Designing an antibody against a helix-turn-helix regulator

How does an antibody grip a surface crowded with charges of both signs? This site, on a helix-turn-helix transcriptional regulator from Actinotignum urinale, mixes arginines and acidic residues with a few hydrophobic side chains, mostly on helices. Covering charged groups strips away their water, a cost that new interactions must repay.

Target sequence: MTSPLTPEQHVAWALARTVRSRREDLHMSQDDLAFSAGINRSTIQCLENAVSDLKTRVPANPRLHTLFKLADALDLTIGELLKDVEEAYGGPHASIDIEIRRNK

Starting antibody Fv: VH: QVQLQQSGPEDVKPGASVKISCKASGYSVTSRSVMINWVKQSPGKGLEWLAHILGGIVIHYNPSLKSRATLTVDKSSSTVYLELRSLTSEDSSVYYCARLVSKYGKPIEIYWGQGTTVTVSS VL: DIVMTQTPSSLPVSLGDQASISCRSSQSLLIVDGSSLLEWYLQKPGQSPKLLIYKASNRASGVPDRFSGSGSGTDFTLKISRVEAEDLGIYYCFQNRQTPWTFGAGTKLELK

All structures and binding effects here are computed by a model, not measured. Numbering runs sequentially along each chain, with no antibody scheme. Each mutant is compared with the template, the best design so far, beginning with a starting Fv that the model cannot place reliably.

What do heavy-chain L54F and S102F, with light-chain V32I, do to the starting design?

Prediction: The mutant is less likely to bind, by the model. The edits add hydrophobic bulk to three binding loops, but neither design docks convincingly, so contacts cannot explain the decline. The template stays.

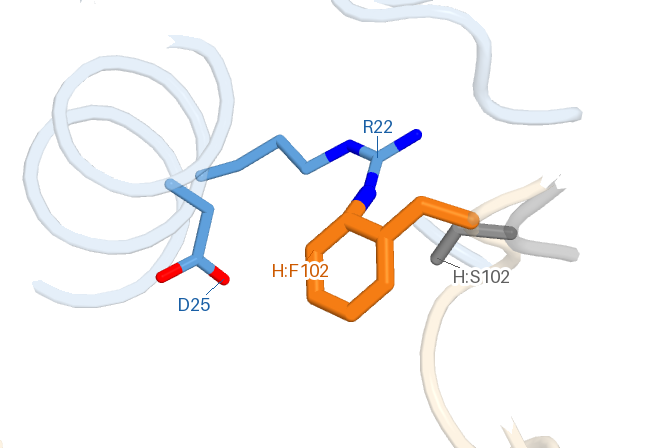
Heavy-chain S102F near target Arg22 and Asp25, with the old side chain gray, the new one orange and target residues blue. The close-ups each come from a single predicted structure, whose polar contacts are dashed; only those that persist from model to model count as bonds in the text.

What follows from heavy-chain Y104P with light-chain I31V?

Prediction: The pair is computed to be favorable. A credible pose appears, with heavy-chain Pro104, in CDR-H3, against target Arg22, Leu76 and Glu80, and light-chain Val31, in CDR-L1, against target Glu24. Proline may steady its loop, though neither edit is tested alone. This becomes the template.

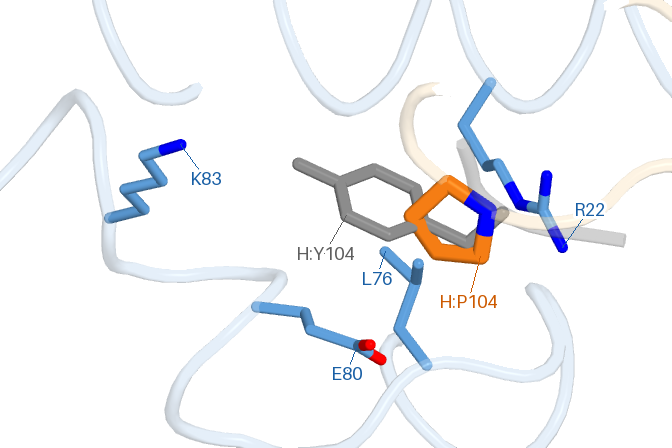
Heavy-chain Y104P with target Arg22, Leu76, Glu80 and Lys83.

How does heavy-chain K103D fare alongside light-chain N96Q?

Prediction: Together they are predicted to be deleterious. Heavy-chain position 103 only grazes target Arg22 with either charge. In CDR-L3, light-chain Gln96 keeps the asparagine's hydrogen bond and packing with target His27 and adds a bond to the backbone of target Glu24. Contacts also form elsewhere, leaving the decline unexplained. Both edits are dropped.

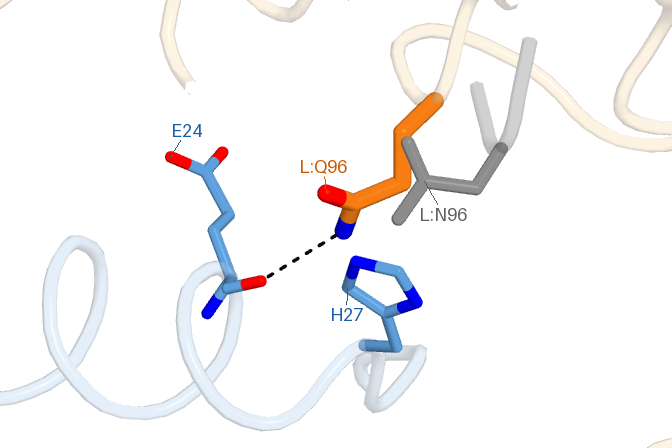
Light-chain N96Q with target Glu24 and His27.

What happens with heavy-chain V58I and light-chain V31I?

Prediction: The mutant is computed to be strongly favorable. The pose shifts, and heavy-chain position 58, in CDR-H2, moves from target Phe35 to target Met28 and Asp32. In CDR-H1, heavy-chain Arg32 gains a hydrogen bond to target Ser36, and heavy-chain Ser33 one to target Arg22, while some packing elsewhere is lost. Light-chain Ile31 still rests on target Glu24. The slightly larger side chains may seat the loops better, and both enter the template.

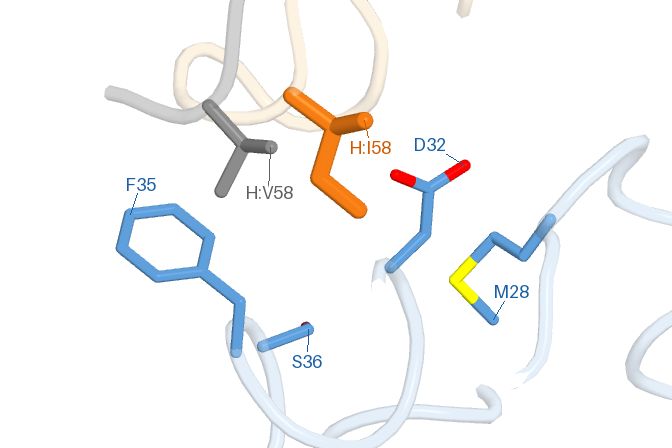
Heavy-chain V58I with target Met28, Asp32, Phe35 and Ser36.

What does light-chain N96D do alone?

Prediction: It is predicted to be neutral. Aspartate, shaped much like asparagine, still packs on target His27 and hydrogen-bonds to it, now through its side chain instead of its backbone. Two packing contacts elsewhere disappear. The template is unchanged.

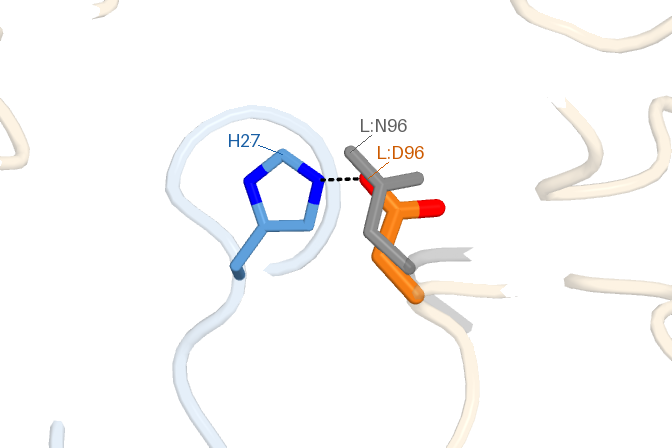
Light-chain N96D with target His27.

What is the effect of heavy-chain R32V and K103Y?

Prediction: The mutant is far less likely to bind, by the model, and has no reliable pose. In the template, heavy-chain Arg32 hydrogen-bonds to the side chain and backbone of target Ser36, and heavy-chain Lys103 forms a salt bridge with target Asp75. Removing both positive charges beside an acidic patch probably explains the loss. Neither edit is kept.

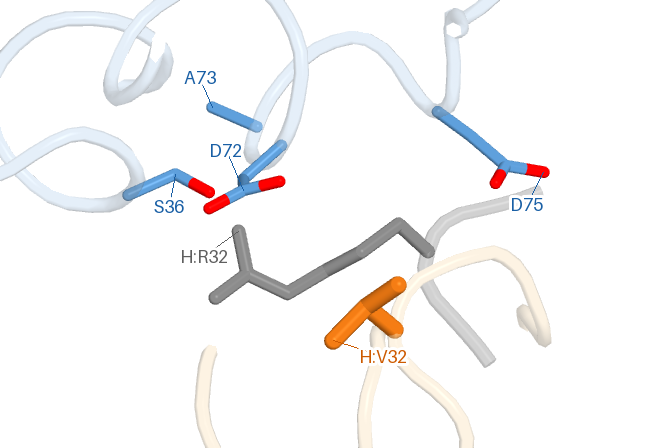
Heavy-chain R32V overlaid on the template pose, with target Ser36, Asp72, Ala73 and Asp75.

What comes of heavy-chain I58K with light-chain V32I and K55A?

Prediction: The combination is computed to be unfavorable. In a shifted pose, heavy-chain Lys58 gains a salt bridge with target Asp32 but leaves target Met28. Light-chain Ile32 retains only target Arg20, losing the valine's contacts with target Ser21 and Glu24. In CDR-L2, light-chain Ala55 cannot replace the lysine's salt bridge with target Asp25. The new ion pair apparently fails to offset these losses, and the template stands.

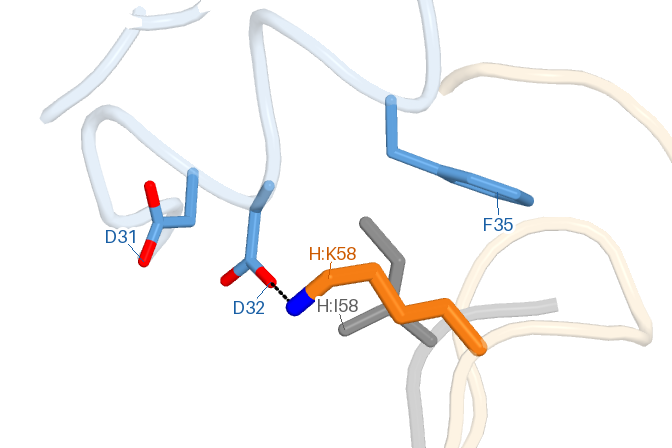
Heavy-chain I58K with target Asp31, Asp32 and Phe35.

How do heavy-chain R32K and I58P combine with light-chain I31V?

Prediction: They are predicted to be strongly deleterious. The pose moves, and heavy-chain Lys32 pairs with target Asp72 but holds target Ser36 by just a backbone hydrogen bond. Heavy-chain Pro58 makes no lasting contact, and light-chain Val31 hardly reaches target Glu24. Keeping the charge does not rescue this mutant, though any of the edits could be responsible. All are discarded.

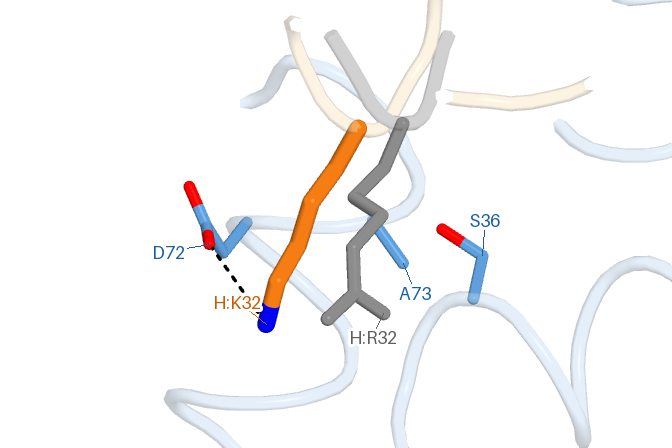
Heavy-chain R32K with target Ser36, Asp72 and Ala73.

What about heavy-chain P104Y with light-chain V32Y and N96D?

Prediction: This mutant is more likely to bind, by the model. Heavy-chain Tyr104 covers target Glu80 as well as Arg22 and Leu76. Light-chain Tyr32 gives up packing on target Ser21 and Glu24 to lie against Arg17 and Arg20, keeping its backbone hydrogen bond to target Glu24. Light-chain Asp96 holds target His27. Aromatic rings pack well against arginine, and N96D was neutral alone, so the tyrosines are the likelier contributors. All three edits join the template.

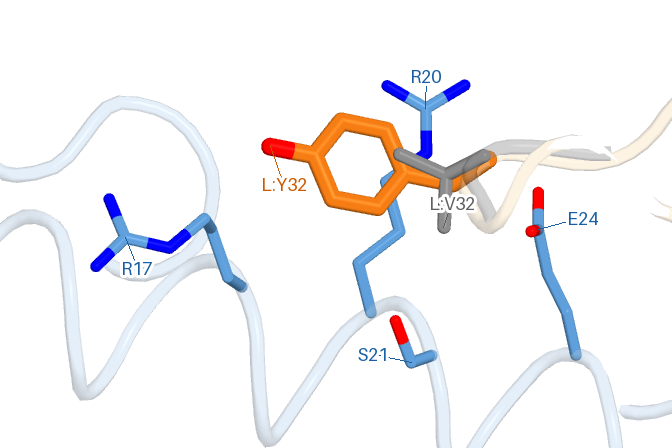
Light-chain V32Y with target Arg17, Arg20, Ser21 and Glu24.

What results from light-chain K55Y and W101S?

Prediction: The pair is computed to be highly unfavorable. Light-chain Tyr55 offers target Asp25 a hydrogen bond in place of a salt bridge. In CDR-L3, light-chain Ser101 loses the tryptophan's packing on target His27. Either change could matter, and the template is retained.

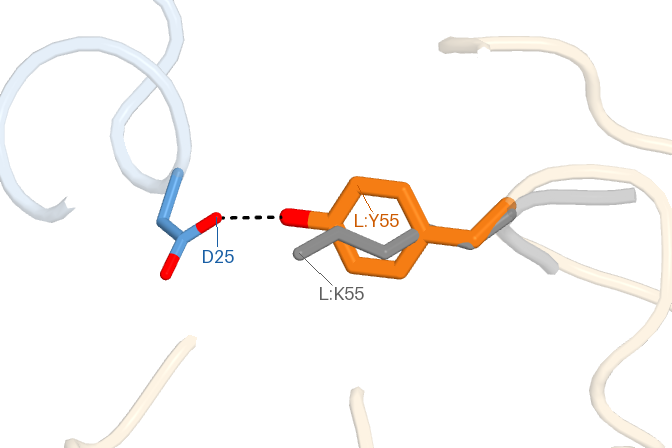
Light-chain K55Y with target Asp25.

How does light-chain W101Y perform by itself?

Prediction: The edit is predicted to be beneficial. Tyrosine only brushes target His27, but heavy-chain Leu54 now packs there, heavy-chain Ile58 reaches target Phe35, and heavy-chain Arg32 packs on target Asp75, although heavy-chain Ser33 loses its hydrogen bond to that aspartate. The smaller ring may let neighboring loops settle. This mutant takes over as template.

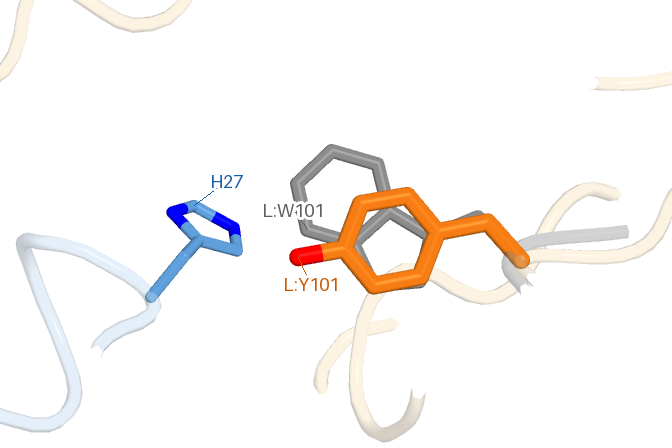
Light-chain W101Y with target His27.

Where do heavy-chain R32Y and light-chain R97F lead?

Prediction: Binding is much less likely, by the model, which can no longer place the antibody. Light-chain Arg97 scarcely contacted target Glu24, whereas heavy-chain Arg32 bonded to target Ser36 and formed a salt bridge with target Asp72. The heavy-chain edit is therefore the stronger suspect. The template stays.

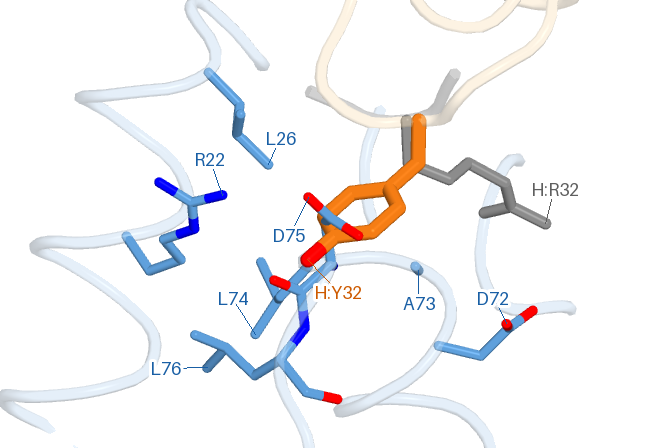
Heavy-chain R32Y overlaid on the template pose, with target residues including Asp72, Ala73 and Asp75.

What changes with light-chain L37F and Y101K?

Prediction: The net effect is computed to be neutral. In CDR-L1, light-chain Phe37 packs on target Glu24 and His27, which leucine only skimmed. Light-chain Lys101 makes no stable contact, and heavy-chain Leu54 and Leu100 leave target His27. Gains and losses may cancel, and neither edit is carried forward.

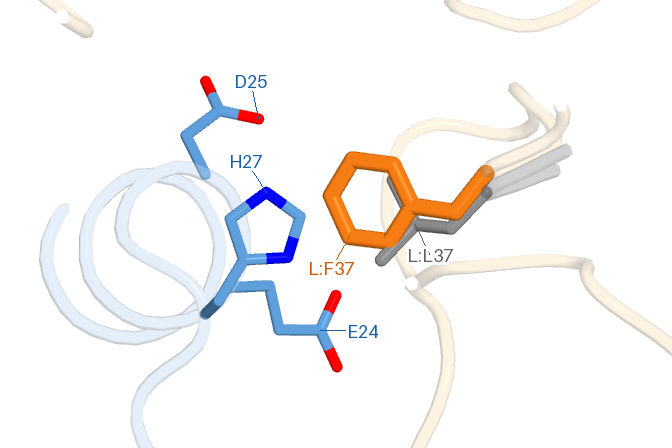
Light-chain L37F with target Glu24, Asp25 and His27.

What does light-chain I31Y do on its own?

Prediction: It is predicted to be severely deleterious, and no dependable pose remains. The isoleucine packed on target Glu24, where a long aromatic side chain may not fit. The template keeps its isoleucine.

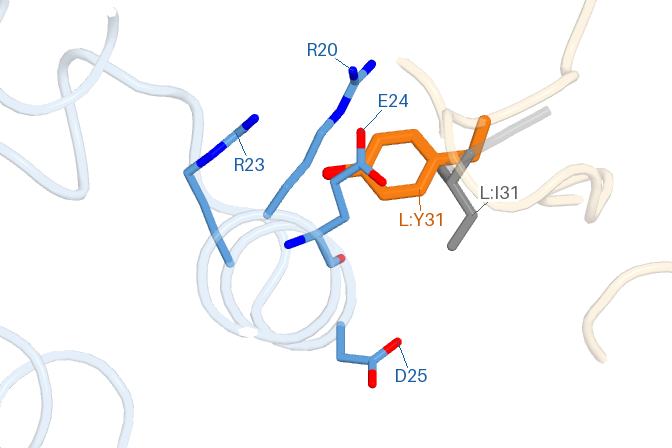
Light-chain I31Y overlaid on the template pose, with target Arg20, Arg23, Glu24 and Asp25.

How does the design respond to heavy-chain S33N and Y104G?

Prediction: The edits are computed to be very unfavorable, and the pose becomes uncertain. Glycine removes the ring lying on target Arg22, Leu76 and Glu80 and may loosen CDR-H3, while asparagine could crowd the spot where serine met target Asp75. Their effects cannot be separated, and both are dropped.

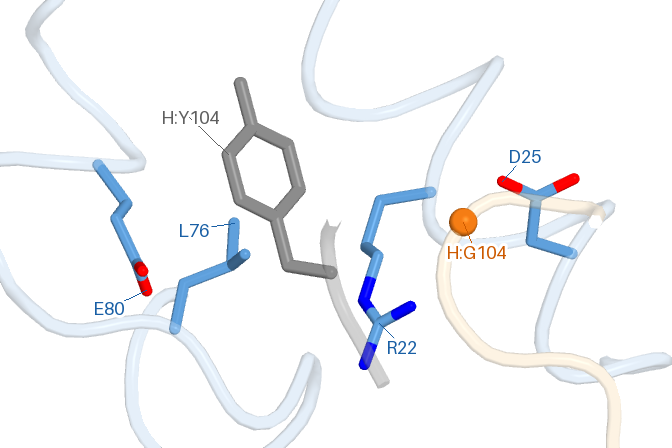
Heavy-chain Y104G overlaid on the template pose, with target Arg22, Asp25, Leu76 and Glu80.

The best design overall carries heavy-chain V58I and light-chain V32Y, N96D and W101Y. It has a confidently modelled interface and is predicted to be far more likely to bind than the start.

Final Fv: VH: QVQLQQSGPEDVKPGASVKISCKASGYSVTSRSVMINWVKQSPGKGLEWLAHILGGIIIHYNPSLKSRATLTVDKSSSTVYLELRSLTSEDSSVYYCARLVSKYGKPIEIYWGQGTTVTVSS VL: DIVMTQTPSSLPVSLGDQASISCRSSQSLLIYDGSSLLEWYLQKPGQSPKLLIYKASNRASGVPDRFSGSGSGTDFTLKISRVEAEDLGIYYCFQDRQTPYTFGAGTKLELK

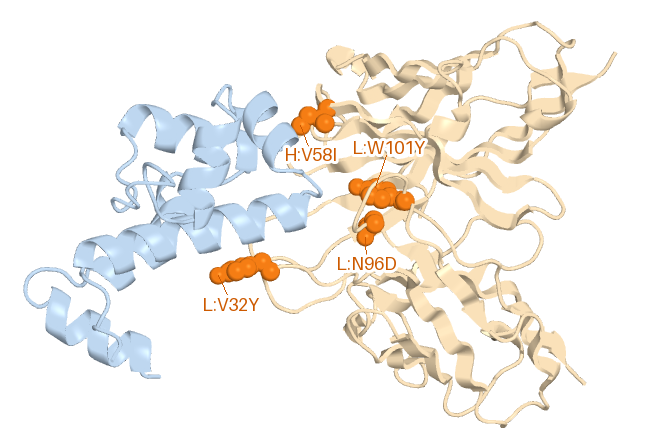
The final complex, with the target pale blue, the antibody pale orange and side chains that differ from the start as orange spheres.

For this target, the predictions favor positive side chains facing its aspartates: heavy-chain Arg32 at target Asp72 and Ser36, heavy-chain Lys103 at target Asp75, and light-chain Lys55 at target Asp25. They favor tyrosines against its arginines, with heavy-chain Tyr104 on target Arg22 and light-chain Tyr32 on target Arg17 and Arg20. Isoleucine suits heavy-chain position 58, by target Asp32 and Phe35, and light-chain position 31, by target Glu24. Around target His27, they favor aspartate or asparagine at light-chain 96 and tyrosine over tryptophan at light-chain 101.

The clearest thing to avoid is tyrosine at light-chain 31. Replacing any of those three positive residues, or putting glycine at heavy-chain 104, also looks risky, though that evidence comes only from combined edits.